User: The target is a bacterial CBS domain-containing protein: MKVKQIMTNPVVAVAMDDSLGKVKRIFEDTHFHHLLVVDDEKLMGVISDRDLLKALSPRIGTPAETSADLAILDRRAHQIMTRKLISLDDSASVKDAVDIFNQHSISCIPIVNKDRKPVGIVSWRDIMQELGKVTNNRG

The starting antibody Fv, numbered sequentially along each chain, is: VH: EVQLVESGGGLVQPGGSLRLSCAASGFNIRIYRMHWVRQAPGKGLEWVASILHANSKTSYADSVKGRFTISADTSKNTAYLQMNSLRAEDTAVYYCARSKYIFSLYPGPFAYWGQGTLVTVSS VL: DIQMTQSPSSLSASVGDRVTITCRASQSIGSDLAWYQQKPGKAPKLLIYSTDRLQSGVPSRFSGSRSGTDFTLTISSLQPEDFATYYCQQNYNQRATFGQGTKVEIK

Folding the sequences together gives this model.
């Protein structure tokens, strides 16, 4: 089984210079847990919803929020993104992805084509959803 | 190298329909958000609709919602705008545009534009 | 929705002048604003994205800046080819919104 068969597709990306306010809105609109960070077609990094949460003040959206709290939303995506990426080719196996997850403390693996252009994301959730399909097909 | 070529504009009566095409070359429309932006004679720019084929996400301006449908055919590398129930206020030059970044959820920035196709809605 | 208000609606300036165009957002949009140039009979051309990032091939006399929800396009020394209409556009949400445009005339 290939990663391209189970990867998150559709994928959503943000630009390096997009605001954290925009990133926050995209996570709220899509319910994705990871976003690619790109410069034109080039993969530059990844942001998780957890990364965003660590960067934001817990006061945002509450009566206690301050102008300094809101200013964090004006920071740019590249300032919080994970830059060191472990990626796989779209022809890589699911076992290759499992091996990477077991060897590294990462939450997702970007999937790229031969031109190093991103085409998807694989997470543990994608692998677990595929296992769920196999269970449901028993019968 | 990136090119966008619109076609399908013309004269149509109120209540009529037209289908615009945007033939793209030099990039894959599956992964770039495609847009229609219109400009009425002597007026400013108005965003109309957007699609990212890779995730089937579309969005529309309120002025066209329910009447216009954006779609894409990746085998022809072409985006479309189906315009139904046309009104005089839909008269404009319709530009096809491509986002700067792959997989963008929101419209813009519009890095590449076609030359436009004129739609005239008049009896 | 997010409204973008440009000022002035038009201006006249001489070659060599410093020209400033302002665009105000109706709410915070961070840095998620672009500027376009459009000459008569032509499609718009992206000048600046993300408030202050110059698009490839755009002369360095163009620059952008932000103060809160106020955004500024500056042409440091106006050239004859800069005669055009300029538009701002927010890309902070699902619906792009353009300003109404600023016409720059060479006098």
């Amino acid at each position: 089984m290939k990663v391209k068969q189970i990867m998150t597709n559709p994928v959503v990306a943000v630009a390096m210079d997009d605001s954290l306010g925009k990133v926050k809105r995209i996570f709220e609109d899509t319910h994705f847990h990871h976003l690619l960070v790109v410069d034109d077609e080039k993969l530059m990094g990844v942001i998780s919803d957890r990364d965003l949460l660590k960067a934001l003040s817990p006061r945002i959206g509450t009566p206690a929020e301050t102008s300094a709290d809101l200013a964090i939303l004006d920071r740019r995506a590249h300032q919080i993104m994970t830059r060191k990426l472990i990626s796989l080719d779209d022809s890589a196996s699911v076992k290759d992805a499992v091996d990477i997850f077991n060897q590294h403390s990462i939450s997702c693996i970007p999937i790229v084509n031969k031109d190093r252009k991103p085409v998807g994301i694989v997470s543990w959730r994608d692998i677990m959803q595929e296992l769920g399909k196999v269970t449901n097909n028993r019968g | 190298e990136v090119q966008l070529v619109e076609s399908g504009g013309g004269l149509v009566q109120p209540g009529g329909s037209l289908r615009l095409s945007c033939a793209a070359s030099g990039f894959n429309i599956r992964i770039y958000r495609m847009h229609w932006v219109r400009q009425a004679p002597g007026k400013g720019l108005e965003w109309v609709a957007s699609i990212l084929h890779a995730n089937s996400k579309t969005s529309y301006a309120d002025s066209v919602k329910g009447r216009f449908t954006i779609s894409a055919d990746t085998s022809k590398n072409t985006a479309y705008l189906q315009m139904n129930s046309l009104r005089a206020e839909d008269t404009a030059v319709y530009y096809c545009a491509r986002s700067k970044y792959i997989f963008s959820l929101y419209p813009g920035p519009f890095a590449y534009w076609g030359q436009g196709t004129l739609v005239t809605v008049s009896s | 929705d997010i409204q973008m208000t440009q000022s002035p609606s038009s201006l006249s300036a001489s070659v060599g002048d410093r020209v400033t165009i302002t665009c105000r957002a109706s709410q915070s949009i961070g840095s998620d604003l672009a500027w376009y140039q459009q000459k008569p009979g032509k499609a718009p051309k992206l000048l600046i994205y993300s408030t202050d990032r110059l698009q490839s091939g755009v002369p360095s006399r163009f620059s952008g800046s932000r103060s809160g929800t106020d955004f500024t396009l500056t042409i440091s020394s106006l050239q004859p080819e800069d005669f055009a209409t300029y538009y701002c556009q927010q890309n902070y949400n699902q619906r792009a919104t353009f300003g109404q445009g600023t016409k720059v005339e060479i006098k």

All structures and binding outcomes here are computer predictions, not measurements.

Does light Q94→Y weaken or strengthen the grip? This CDR-L3 glutamine has no steady target contact.

Model: Neither, the predicted grip is essentially unchanged. The tyrosine only grazes target D29, apparently adding little, so the starting design remains the running best.

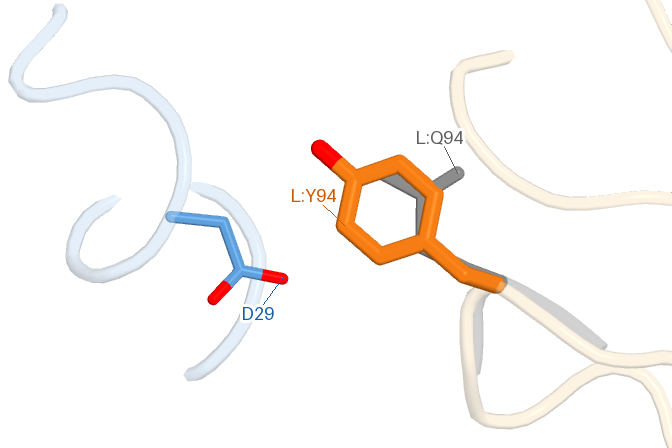
Light Q94→Y near target D29, with the old side chain gray, the new one orange and target residues blue. In every panel, a dashed line is a polar contact in that particular model; the text counts only contacts that most of the models share.

User: Would heavy Y106→R be worth keeping? This CDR-H3 tyrosine lies against target helix residues K22, R25 and I26 and hydrogen-bonds to D29.

Model: No, predicted binding falls sharply, and the model finds no reliable pose. Arginine might pair with D29, but it probably suffers from losing the ring and bringing positive charge near target K22 and R25.

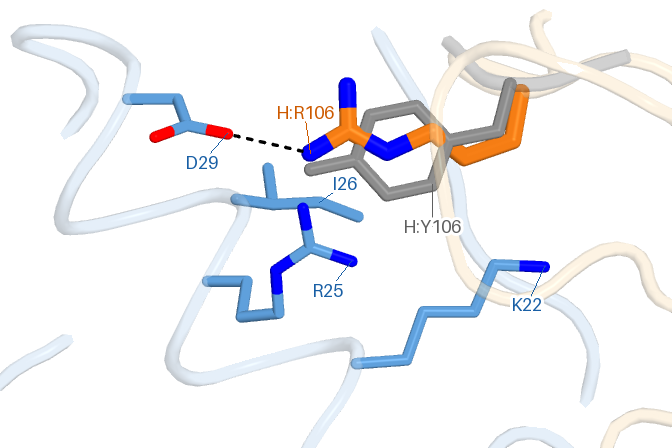
Heavy Y106→R with target K22, R25, I26 and D29.

User: Would a variant with heavy R30→Y, heavy F103→M and light G30→K be preferred? Heavy R30 brushes target N9, and light G30 brushes target S19 and D74. Heavy F103, in CDR-H3, contacts target V11, V12, A13 and P118, with a backbone hydrogen bond to A13.

Model: No, the running best is predicted to bind far better, and the variant cannot be placed with confidence. Losing the ring from that hydrophobic patch is a plausible cause, but the three mutations are not separated here.

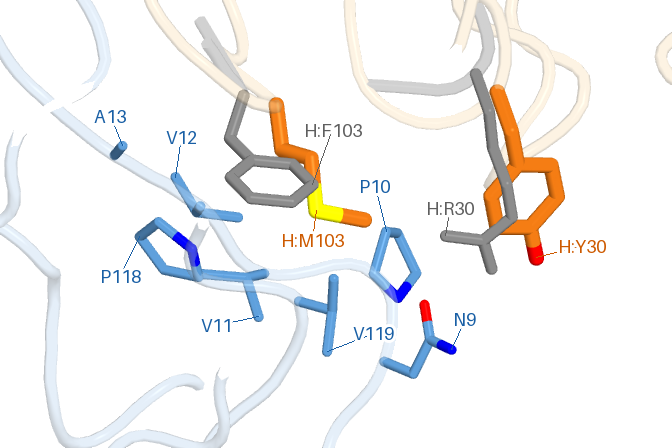
Heavy F103→M and R30→Y with target N9 through A13, P118 and V119.

User: Is binding preserved with heavy F103→P alone, at that same hydrophobic patch?

Model: No, predicted binding is greatly reduced, with no dependable pose. Proline removes the aromatic ring, lacks a backbone NH and constrains the loop, so it may spoil both the packing and the pairing with target A13.

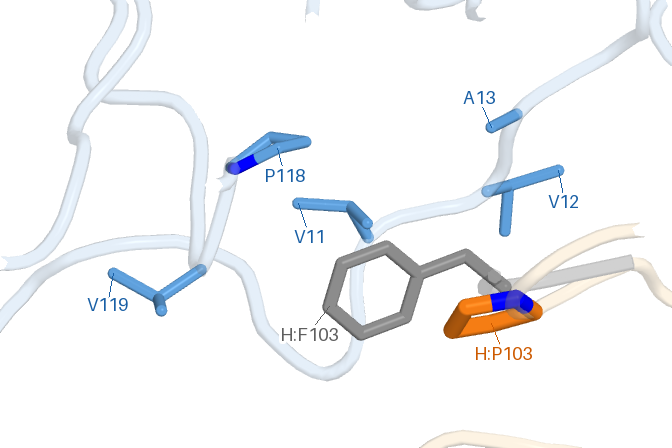
Heavy F103→P with target V11, V12, A13, P118 and V119.

User: Is combining heavy N55→S, heavy I102→V and light Y92→L an improvement or a regression? Heavy N55 touches target P10. Heavy I102 meets target V38, E41 and P118 and bonds backbone to backbone with D40. Light Y92 covers target G21, K22 and R25.

Model: A large predicted regression, leaving the pose uncertain. All three side chains shrink, which may thin the packing in several places, though no single mutation can be blamed.

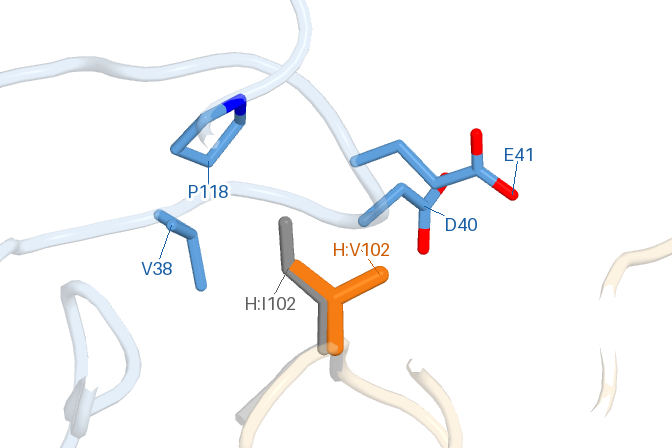
Heavy I102→V with target V38, D40, E41 and P118.

User: Does light R53→E weaken or strengthen the grip? This CDR-L2 arginine forms a salt bridge with target D17 but also sits near the like-charged target R76.

Model: It weakens the predicted grip. Glutamate replaces the salt bridge with a negative charge beside D17, and a new backbone hydrogen bond from light Y92 to target R25 does not compensate. Pairing with D17 seems to matter more than avoiding R76.

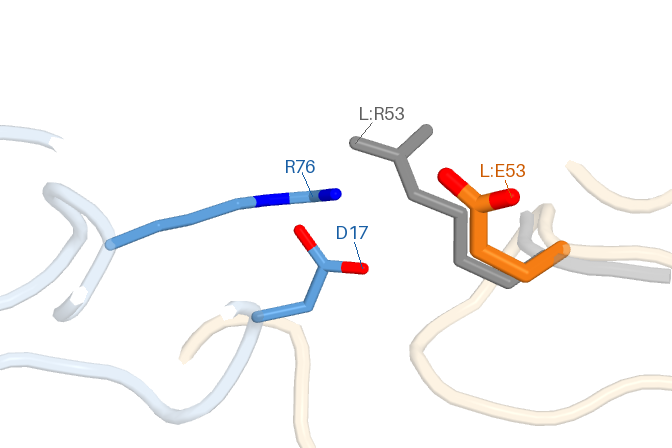
Light R53→E with target D17 and R76.

User: Would heavy R30→Y be worth keeping by itself? The CDR-H1 arginine only skims target N9.

Model: Not especially; predicted binding barely changes, and tyrosine skims N9 too. This suggests that the earlier triple variant's loss owes more to heavy F103→M, light G30→K or the combination.

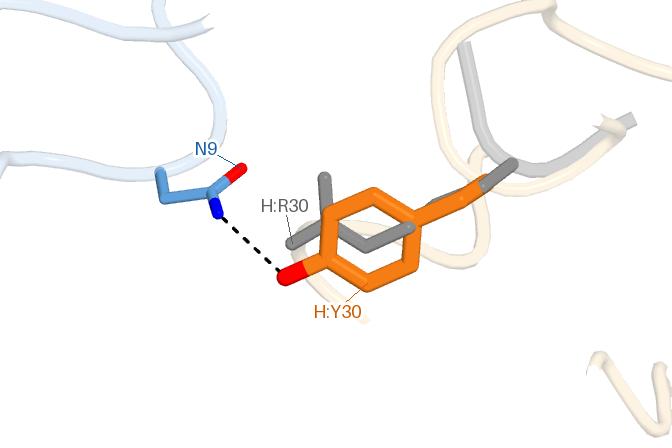
Heavy R30→Y near target N9.

User: Would heavy Y101→T be preferred over the running best? This CDR-H3 tyrosine rests against target strand residues A15 and V38.

Model: Yes, it is predicted to bind better and becomes the running best. Threonine keeps V38, gives up A15 and gains contact with target D40. A compact, beta-branched side chain may fit more easily here and favor an extended backbone beside the target.

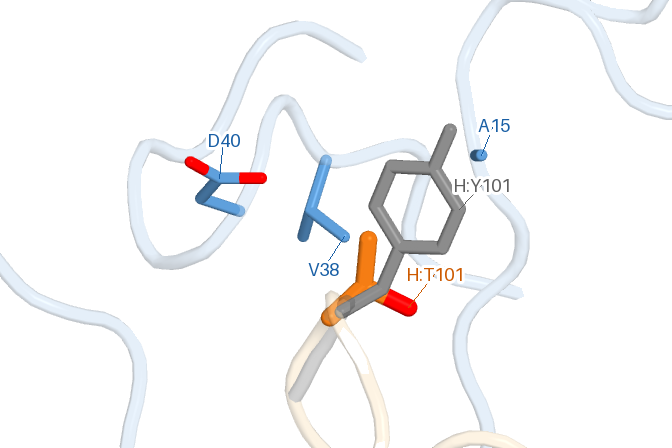
Heavy Y101→T with target A15, V38 and D40.

User: Is binding preserved with heavy N55→L? The CDR-H2 asparagine leans on target P10.

Model: Yes, it is essentially preserved in the prediction. Leucine reaches target V12 as well as P10, but the extra hydrophobic contact brings no clear gain, so asparagine stays.

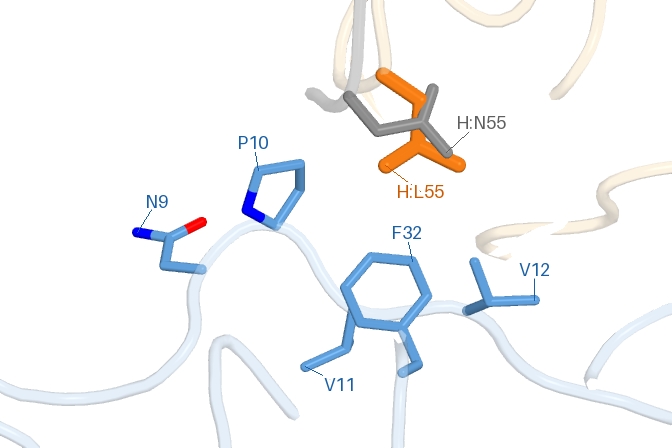
Heavy N55→L with target N9 through V12 and F32.

User: Is light T51→P an improvement or a regression? This CDR-L2 threonine just brushes target R76.

Model: Neither; it is predicted to perform on par and is not kept. Proline also brushes R76. Light D32 gains a salt bridge to target R25 and escapes target D18's charge, while light S50 hydrogen-bonds to D18. Meanwhile, light D32 loses its bond to target S19's backbone and heavy T101 leaves target D40. These shifts may cancel.

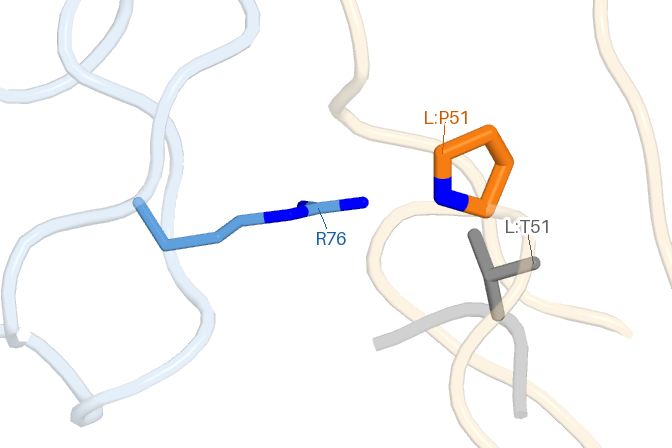
Light T51→P near target R76.

User: Does light T51→W, at the same glancing contact, weaken or strengthen the grip?

Model: Neither, the predicted grip holds steady, so threonine stays. Even tryptophan only grazes target R76. Light D32 gains a salt bridge to target R25 and light S50 a hydrogen bond to R76, perhaps offsetting the lost contacts of heavy K100, T101 and I102 with target D40.

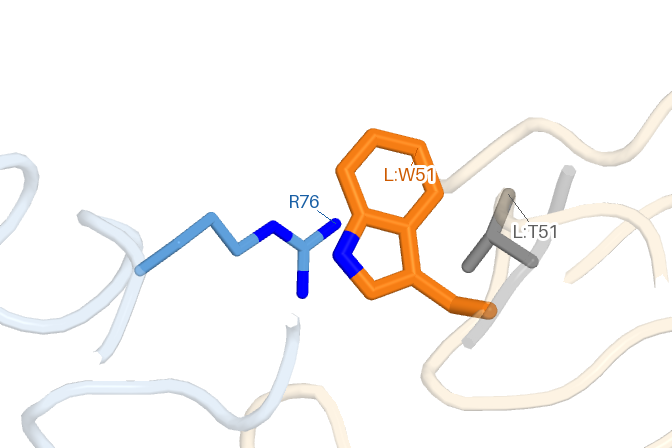
Light T51→W near target R76.

User: Would heavy A54→G be worth keeping? This CDR-H2 alanine lightly touches target N9 and P10.

Model: Not especially; computed binding hardly moves. Glycine has no steady contact, suggesting that the methyl group contributes little.

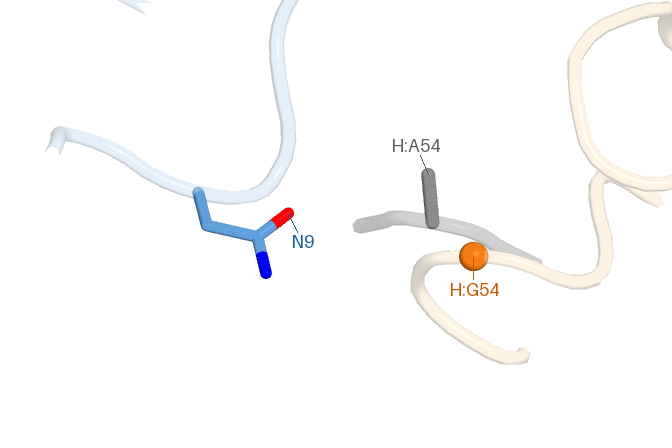
Heavy A54→G near target N9.

User: Would heavy F103→N with light G30→I and S50→D be preferred? Heavy F103 covers target V11 through A13, and light G30 skims target S19 and D74. Light S50 touches target D17 and hydrogen-bonds through its backbone to target R76.

Model: No, the running best is predicted to bind far better. Heavy N103 keeps the A13 backbone bond and adds one to V11, but packs against V11 alone. Light I30 reaches target G21, L73 and D74, while light D50 trades serine's contacts for a like charge beside target D18. Heavy A54 settles against target P10, but heavy K100, T101 and I102 lose target D40. Reduced hydrophobic cover and repulsion are both plausible causes, and neither is isolated.

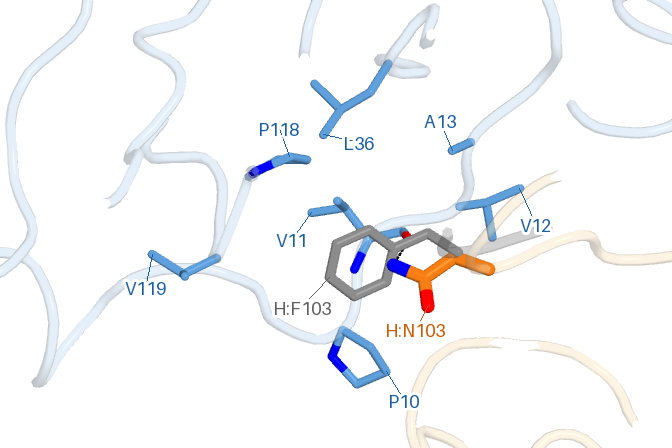
Heavy F103→N with target P10 through A13, L36, P118 and V119.

User: Is binding preserved with heavy Y106→L? The tyrosine still spans target K22, R25 and I26 and bonds to D29.

Model: No, predicted binding is reduced. Leucine retains K22 and I26 but loses R25 and the D29 hydrogen bond. Taken with the arginine result, this suggests the site wants an uncharged ring with a polar tip.

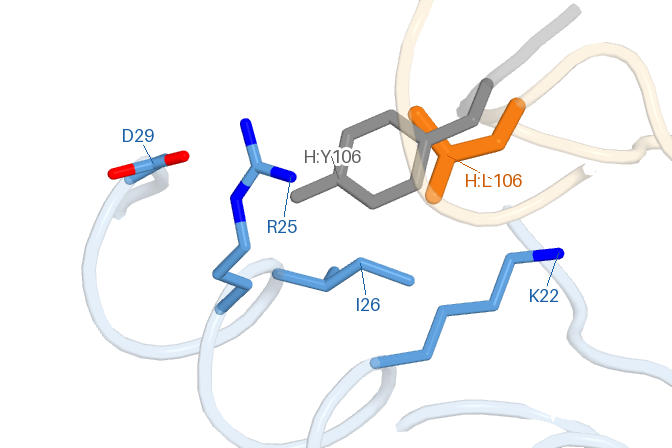
Heavy Y106→L with target K22, R25, I26 and D29.

User: Is combining heavy N28→S, heavy R33→A and light S31→T an improvement or a regression? Neither CDR-H1 residue touches the target steadily, while light S31, in CDR-L1, hydrogen-bonds to target D17's backbone.

Model: A predicted improvement, and all three join the running best. Heavy S28 and A33 make no steady contact, and light T31 only brushes target D17, S19, D74 and R76. Light S50 now bonds to D17's backbone and heavy N55 to target V11's, while heavy Y32 loses its packing against target E41. A subtle resettling of the loops may be responsible, but no one mutation can be credited.

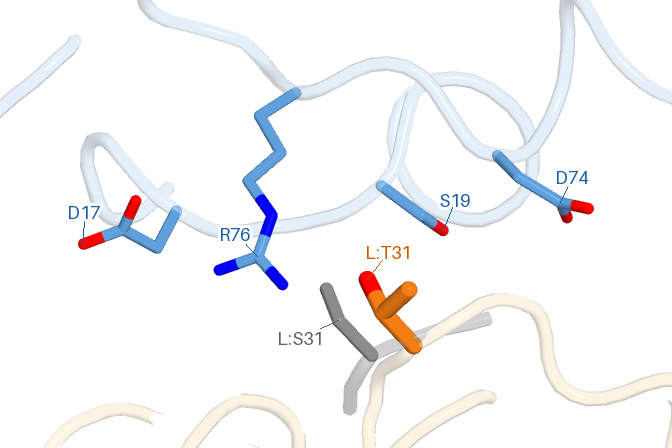
Light S31→T with target D17, S19, D74 and R76.

User: Does light Q94→N weaken or strengthen the grip? In the running best, this glutamine now hydrogen-bonds to target D29.

Model: Neither, the predicted grip is about the same, so glutamine stays. The shorter asparagine loses D29, while heavy Y106 gains a bond to target R25's backbone. Either the two balance or the lost bond matters little.

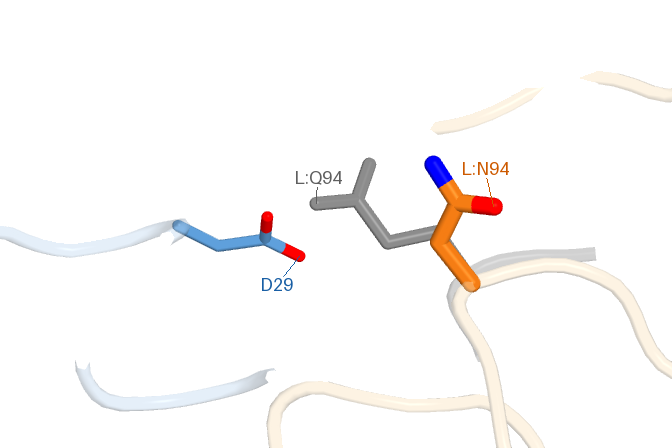
Light Q94→N near target D29.

User: Would heavy S99→A be worth keeping? This CDR-H3 serine makes no lasting target contact.

Model: Not especially; predicted binding is nearly unchanged. Alanine also stays clear of the target, and light S50 loses its bond to target D17's backbone at no evident cost.

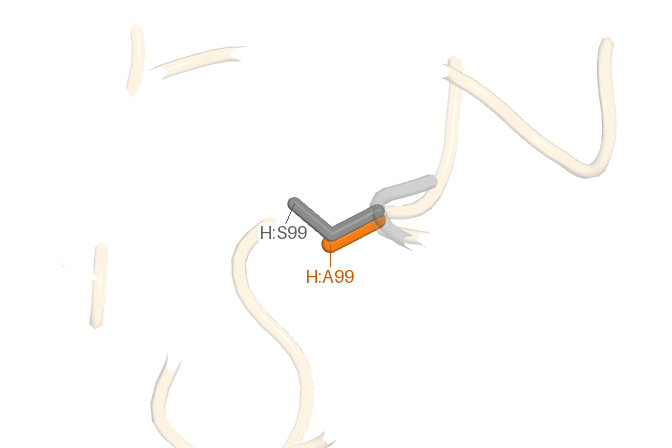
Heavy S99→A, with no target residue close enough to draw.

User: Which design is best overall?

Model: The one carrying heavy N28→S, R33→A and Y101→T with light S31→T. It has a confidently modelled interface and is predicted to bind far better than the start.

Its sequence is: VH: EVQLVESGGGLVQPGGSLRLSCAASGFSIRIYAMHWVRQAPGKGLEWVASILHANSKTSYADSVKGRFTISADTSKNTAYLQMNSLRAEDTAVYYCARSKTIFSLYPGPFAYWGQGTLVTVSS VL: DIQMTQSPSSLSASVGDRVTITCRASQSIGTDLAWYQQKPGKAPKLLIYSTDRLQSGVPSRFSGSRSGTDFTLTISSLQPEDFATYYCQQNYNQRATFGQGTKVEIK

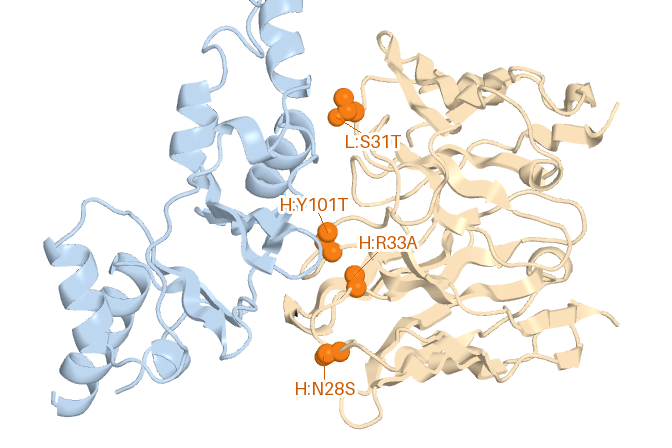
The final complex, with the target pale blue, the binder pale orange and the changed side chains as orange spheres.

User: What does this target want from a binder?

Model: The predictions favor an interface centered on CDR-H3. Heavy F103 supplies a hydrophobic ring over target V11, V12, A13 and P118, and heavy Y106 a ring and hydroxyl for the helix from target K22 to D29. Compact threonine beats tyrosine at heavy 101, beside target V38 and D40. Heavy I102 and light Y92 add bulky packing, though neither is varied alone.

Around that core, the predictions favor a positive charge at light 53 for target D17. The model also retains untested salt bridges from heavy K100 to target D40, light D52 to target R76 and light R66 to target D74. Heavy 30, 54, 55 and 99 and light 51 and 94 tolerate the single mutations tried, without gain.

The predictions argue against replacing the rings at heavy 103 and 106 or putting an acid at light 53 and, less certainly, light 50, beside target D17 and D18.